# Editing a nanobody against a Bradyrhizobium protein

The target was the regulator of ribonuclease activity B domain-containing protein from Bradyrhizobium.

Target sequence: MCEKRHRSPSSDWPRNSDGDVLRSMAKRGFDFSLPHEIDFNIDFQAWPPPAEAIQLLRSKCQDVKIYDEGQYVQLRINAHVTYEFVIRTQADFSEQMKAFGGVCESWGVFYMPFKPEA

Starting nanobody, numbered sequentially along the chain: QVKLEESGGGLVQAGGSLRLSCAASGRTFRINSMGWFRQTPGKERELVAAIRWYGGTTHYADSVKGRFTISRDNAKSTVYLQMNSLKPEDTAVYYCAARPFSDFEYYWGPGTQVTVSS

Computed backbone of the complex, before any changes:
């Protein structure tokens, strides 16, 4: 059973690229207690991805965009930003896309305005 | 690696309009969002407007809502700021900013001066 998590303190995050992004978000006042639109990017070994891959993604996520110019697919998911969620989501979509040559290794949120780091 | 170049600044009378442009070039990261900040001497940069690179979600500072419009042309890697009903307090150096997915940091243009005379 999935449960919601409240705000994650920055000191608990592992020392890796995802943890570093989360620490930067916390330093800039990101509100982890609210859900946000989170973008997950999927890269493919060959472009374009097979239609079957896109159909599978659309069965799992309502907001699937194909960006031919950048040669990637983007999933937009409304959720709370937590380390566990972003790691699990990247791993889950990487596993599902593996057979199609796809991998999910980056994510981000649109968060403006926030104060620049002092 | 990424290079941002602003244009369209200048001198204009109060009540007038200007359109700023910012072209992004170079290829080292995938853009999450772009925006405009402004700064007067002795003060911190403040957010003016931001736009999510894909999907078009926008955000505006309260002081410019209804007067300024941000837009983008993804094919040209260019963001625009249409500034209408300009006031002397809009006088500032306007900076284009781009934020990648891989971190929560801004890449900045050199800035363009906007001066609104009474």
């Amino acid at each position: 059973m999935c449960e919601k998590r409240h705000r994650s303190p920055s000191s608990d995050w592992p020392r890796n690229s995802d943890g570093d992004v989360l620490r930067s978000m916390a330093k800039r006042g990101f509100d982890f207690s609210l859900p946000h639109e989170i973008d997950f990017n999927i890269d493919f070994q060959a472009w374009p991805p097979p239609a079957e891959a896109i159909q599978l993604l659309r069965s799992k996520c309502q907001d699937v965009k194909i960006y031919d110019e950048g040669q990637y697919v983007q999933l937009r998911i409304n959720a709370h930003v937590t380390y566990e969620f972003v790691i699990r989501t990247q791993a889950d979509f990487s596993e599902q896309m593996k057979a199609f040559g796809g991998v999910c290794e980056s994510w981000g949120v649109f968060y403006m305005p926030f104060k620049p780091e002092a | 690696q990424v290079k941002l170049e602003e244009s369209g600044g200048g001198l204009v009378q109060a009540g007038g309009s200007l359109r700023l442009s910012c072209a992004a070039s170079g290829r080292t990261f995938r853009i999450n969002s772009m925006g405009w900040f402004r700064q007067t001497p002795g003060k911190e940069r403040e957010l003016v407007a931001a736009i999510r690179w894909y999907g078009g979600t926008t955000h505006y500072a309260d002081s410019v809502k209804g007067r300024f419009t941000i837009s983008r042309d993804n094919a040209k890697s260019t963001v625009y700021l249409q500034m209408n009903s300009l006031k002397p307090e809009d006088t500032a150096v306007y900076y284009c900013a781009a934020r990648p997915f891989s971190d929560f940091e801004y890449y900045w243009g050199p800035g363009t001066q906007v001066t609104v005379s009474s």

All structures and binding outcomes described here came from computational prediction rather than measurement.

Step 1. Introduced into the starting design, the first reference, F101W produced a predicted loss in binding. The binder's F101, in CDR3, had rested against target D39, W107 and G108. Tryptophan is also aromatic, and its larger ring may have fitted poorly there, but the variant could not be placed on the target reliably enough to tell.

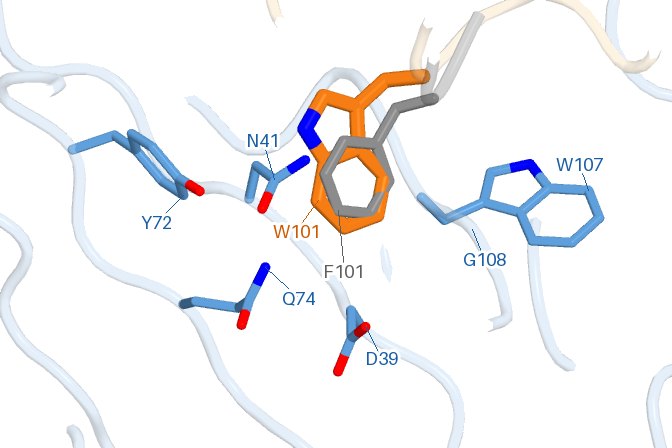
F101W near target D39, W107 and G108, with the old side chain in gray, the new one in orange and target residues in blue. Each close-up shows one of several predicted models, with close polar atoms joined by dashes; the text counts only contacts that most of the models share.

Step 2. When T57M was introduced into the reference, predicted binding was weakened. The binder's T57, in CDR2, had lain against target F110. Methionine often suits an aromatic neighbor, but it is longer and more flexible than threonine and may have been harder to accommodate. The modelled complex was too uncertain to show its contacts.

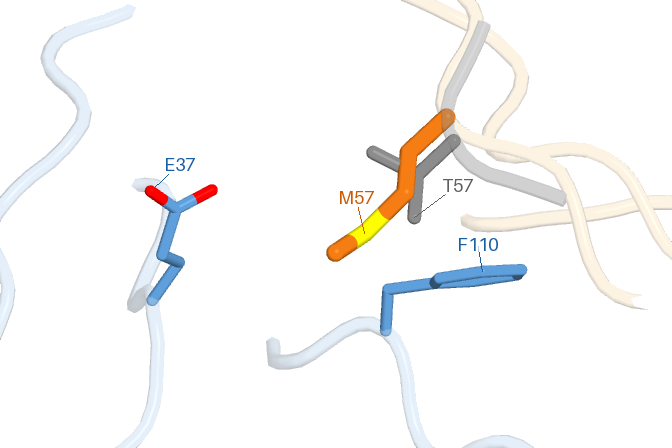
T57M with target E37 and F110.

Step 3. The R30Y variant's predicted affinity sank far below that of the reference. In CDR1, the binder's R30 had formed a salt bridge with target D43 and leaned on target Y72. A neutral tyrosine could not keep the charge pairing, which may have mattered in this design, though no dependable pose emerged to confirm it.

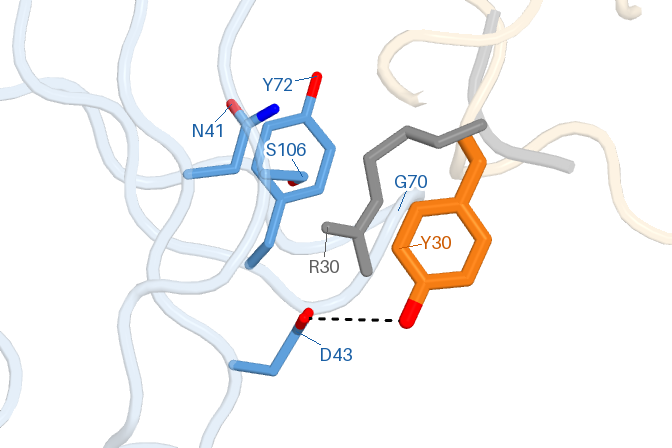
R30Y near target D43 and Y72.

Step 4. Introduced into the reference, F101M produced a loss in computed binding. The edit put a flexible hydrophobic chain in place of the CDR3 ring that met target D39, W107 and G108, and again the binder's placement was uncertain. Together with step 1, this suggested that hydrophobicity alone did not satisfy this position in the starting design.

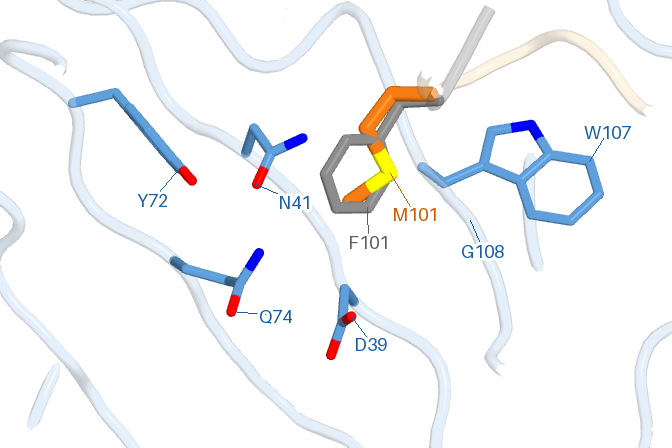
F101M near target D39, W107 and G108.

Step 5. When R30L was introduced into the reference, predicted binding was greatly weakened. Leucine could in principle lie against target Y72, as the arginine had, but it offered neither a charge nor a side-chain hydrogen bond to target D43. No trustworthy pose was obtained, so the lost polar contact was only a plausible cause.

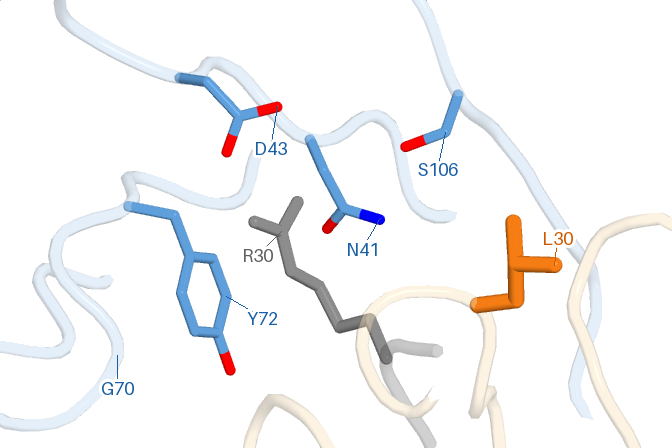
R30L near target D43 and Y72.

Step 6. The I51W variant's modelled affinity fell far below that of the reference. The binder's I51, in CDR2, had only grazed target F110, and the variant found no well-defined position on the target, so the contacts did not explain the loss. This residue usually points into a nanobody's own core, where a tryptophan might have disturbed the loop. All edits so far were discarded.

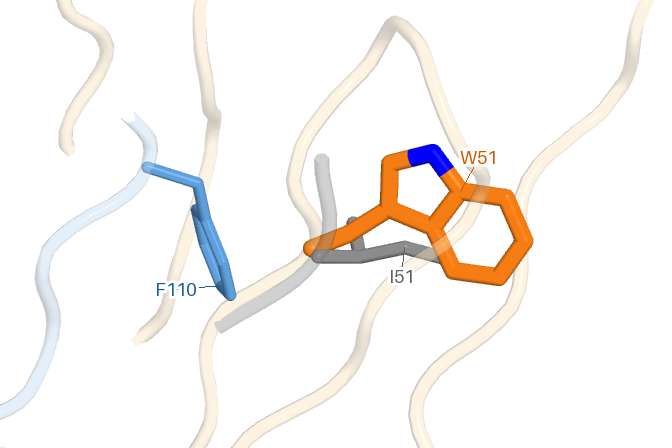
I51W laid onto the earlier design's pose, with target F110.

Step 7. Introduced into the reference, S102N produced a predicted gain in binding. The binder's S102, in CDR3, had merely brushed target V21. The asparagine hydrogen-bonded to the backbone of target E105 and W107 and lay against target S106, while its own backbone paired with that of W107.

An amide side chain can both donate and accept hydrogen bonds, which suits the exposed backbone of a strand and probably helped fix CDR3 in place. Elsewhere, the binder's framework residue F37 met target F114 as the binder's F104 left it, and binder Y54 gained a hydrogen bond to target E69. The S102N design became the reference.

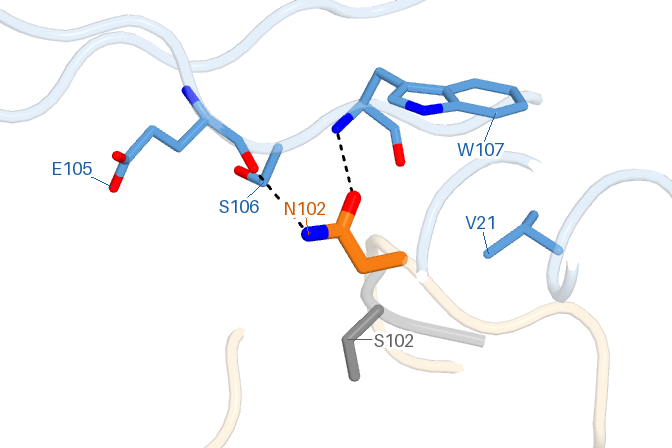
S102N with target V21, E105, S106 and W107.

Step 8. When S33D was introduced into the reference, predicted binding was greatly improved. Serine and aspartate at this CDR1 position both lay against target F110, and the new charge formed no salt bridge with the target, so the direct contacts did not explain the gain.

The changes appeared elsewhere. Binder L47 gained contact with target P113, binder E105 with target S24, and binder Y106 with target M112. Meanwhile binder Y54 lost its hydrogen bond to target E69, and binder F101 moved off target D39. The aspartate may have acted indirectly, by settling the binder's loops. The edit was kept, making S33D/S102N the reference.

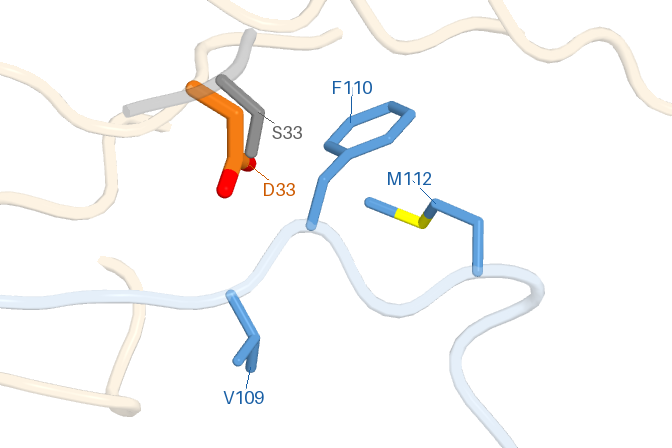
S33D with target V109, F110 and M112.

Step 9. The E105I variant's predicted affinity dropped below that of the reference. The binder's E105, in CDR3, had faced a target helix, hydrogen-bonding to S24 and forming a salt bridge with R28. Isoleucine could do neither and only skimmed those residues, and binder L47 also lost contact with target P113. This polar, positively charged patch seemed to call for an acidic partner.

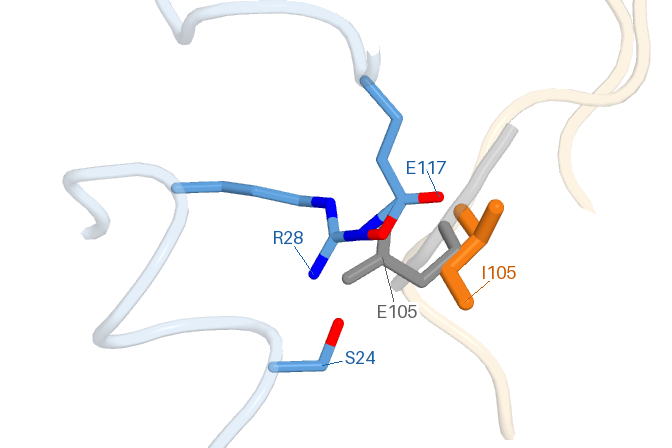
E105I with target S24 and R28.

Step 10. Introduced into the reference, E105K produced a large predicted loss in binding. The lysine lost the glutamate's interactions with target S24 and kept only a marginal contact with target R28, while binder L47 again left target P113. Reversing the charge cost more than removing it, consistent with repulsion from R28 adding to the loss of the salt bridge.

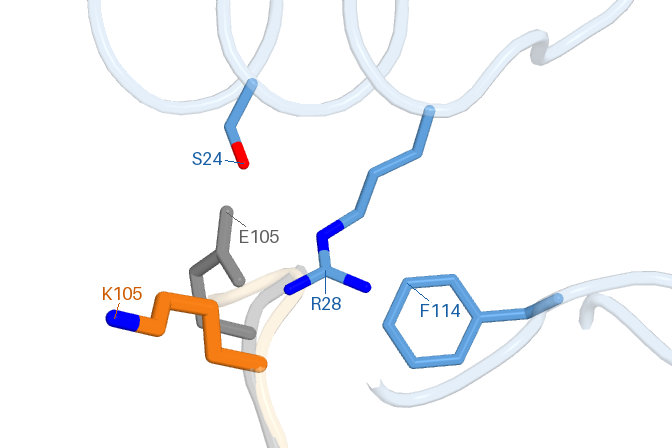
E105K with target S24, R28 and F114.

Step 11. When F104Y was introduced into the reference, computed binding was sharply weakened. The binder's F104, in CDR3, had nestled among target S24, M25, R28, F30, V109 and Y111, in a largely hydrophobic pocket beside the helix. The tyrosine lay against only target V21 and S24. Binder F101 regained target D39, but binder L47 and E105 lost their packing against target P113 and S24, respectively.

Tyrosine differs from phenylalanine by just a hydroxyl. That group needs both room and a hydrogen-bonding partner when buried, and the pocket may have offered neither.

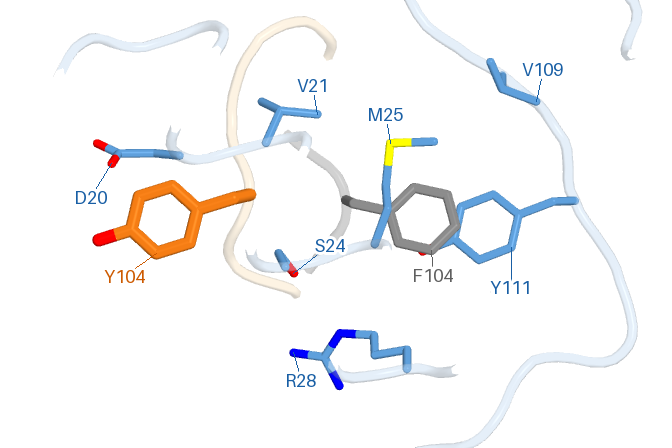
F104Y with target V21, S24, M25, R28, V109 and Y111.

Step 12. The F101V variant's predicted affinity stayed about level with that of the reference, which was retained. The binder's F101 now rested against target N41, W107 and G108, whereas the smaller valine met target S106. Binder R30 also lost a hydrogen bond to the backbone of target G70.

An aromatic ring therefore seemed dispensable here. The contrast with steps 1 and 4 could have reflected valine's compact shape or the support of S33D/S102N, since both the side chain and the background differed.

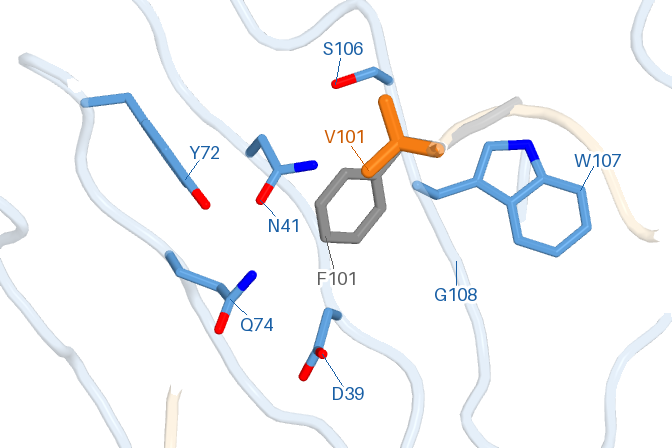
F101V with target N41, S106, W107 and G108.

Step 13. Introduced into the S33D/S102N reference, R30Y produced no net change in predicted binding and was not kept. Besides its salt bridge with target D43 and its contact with Y72, the arginine had been hydrogen-bonding to the backbone of target G70 and Q71. The tyrosine gave up the salt bridge and those backbone bonds, but hydrogen-bonded to D43 and lay against both D43 and Y72.

The same edit had been very costly in step 3. A likely reading was that the starting design depended heavily on R30, whereas an interface better anchored elsewhere could accept a neutral hydrogen-bond donor.

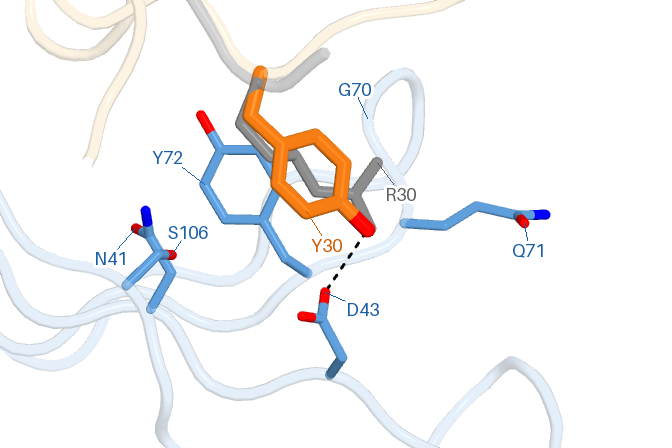
R30Y with target D43, G70, Q71 and Y72.

Step 14. When T57P was introduced into the reference, predicted binding was left essentially unchanged, and the threonine stayed. Proline lay against target F110 just as threonine had. Binder F101 picked up target D39, while binder Y106 lost target M112. A compact side chain seemed sufficient at this CDR2 position, even without a hydroxyl, although the longer methionine had been tested only in the starting design.

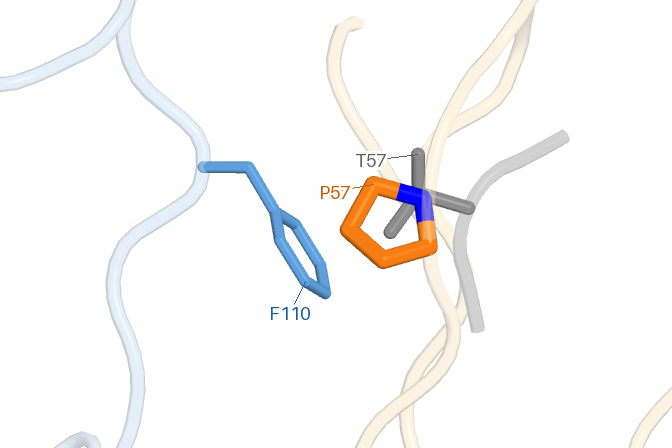
T57P with target F110.

Step 15. The F104P variant's computed affinity sank below that of the reference. Proline left the phenylalanine's pocket, instead meeting target D20 and V21 and hydrogen-bonding to target S24 through its backbone. Binder R99 gained hydrogen bonds to target Y111 and the backbone of V109, and also lay against Y111. However, binder F37 lost target F114, binder L47 lost target M112, and binder N102 lost its backbone pairing with target W107.

As with tyrosine, the new contacts apparently did not make up for vacating the pocket. Proline's constraint on the backbone may also have reshaped CDR3.

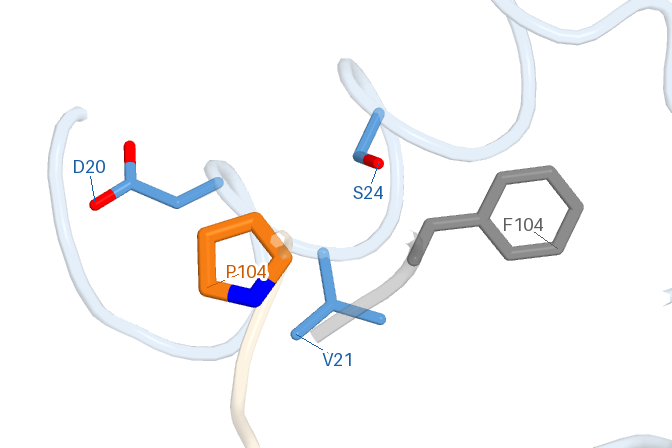
F104P near target D20, V21 and S24, with the old binder laid onto the new pose.

Step 16. Introduced into the reference, N102L produced a predicted loss in binding. Leucine kept the contact with target S106 and the backbone pairing with target W107, but could not make the asparagine's side-chain hydrogen bonds to the backbone of target E105 and W107. Binder L47 and Y106 also lost target P113 and M112, respectively. Because the two side chains are similar in size, the comparison pointed to the amide as the useful feature.

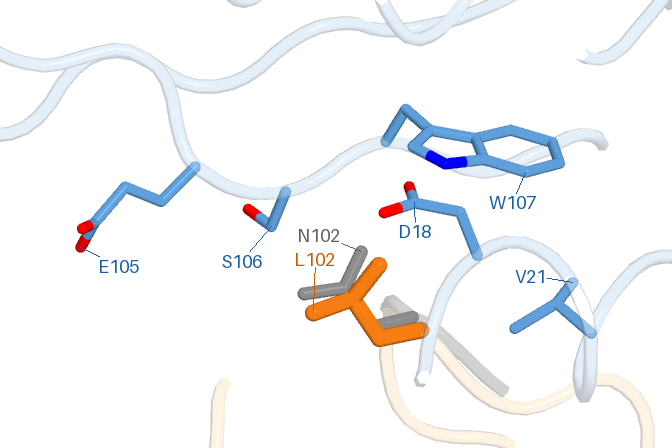
N102L with target E105, S106 and W107.

The best design overall was S33D/S102N, reached in step 8. It was predicted to bind far better than the starting nanobody, with a confidently modelled interface.

Final sequence: QVKLEESGGGLVQAGGSLRLSCAASGRTFRINDMGWFRQTPGKERELVAAIRWYGGTTHYADSVKGRFTISRDNAKSTVYLQMNSLKPEDTAVYYCAARPFNDFEYYWGPGTQVTVSS

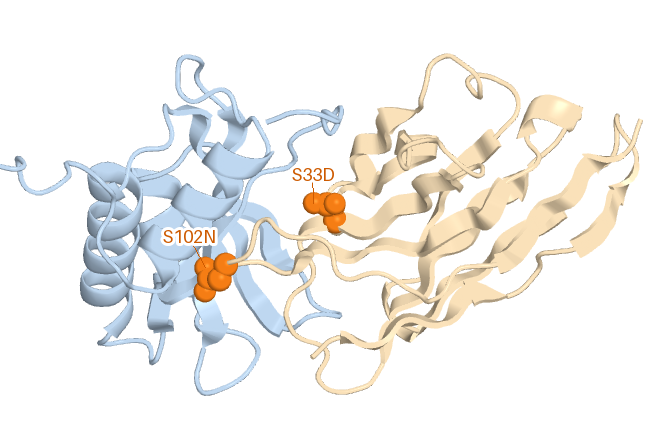
The whole final complex, with the target in pale blue, the binder in pale orange and the side chains changed from the start as orange spheres.

For this target, the predictions favored a CDR3 anchored by complementary chemistries. Binder position 104 preferred phenylalanine, filling the pocket around target M25, F30, V109 and Y111. Position 102 preferred asparagine, bonding to the strand backbone at target E105 and W107, and position 105 preferred glutamate, opposite target S24 and R28. In CDR1, aspartate was strongly favored over serine at position 33, for reasons the contacts left unclear.

Around these anchors, binder A50, R52, T57 and H59 covered target F110, while binder F37, L47 and Y106 covered the hydrophobic stretch from target M112 to F114. Binder R52 also paired with target E37 and D39, and binder W53 and Y54 met target Y67. Of these binder residues, only T57 was varied. With S33D/S102N present, the predictions tolerated proline at 57, valine at 101 and tyrosine at 30, although arginine at 30, facing target D43, was the choice that held up in both backgrounds.

The predictions disfavored tyrosine or proline at binder position 104, leucine at 102, and isoleucine or especially lysine at 105. In the starting design, they also went against tryptophan at 51, methionine at 57, tryptophan or methionine at 101, and leucine or tyrosine at 30.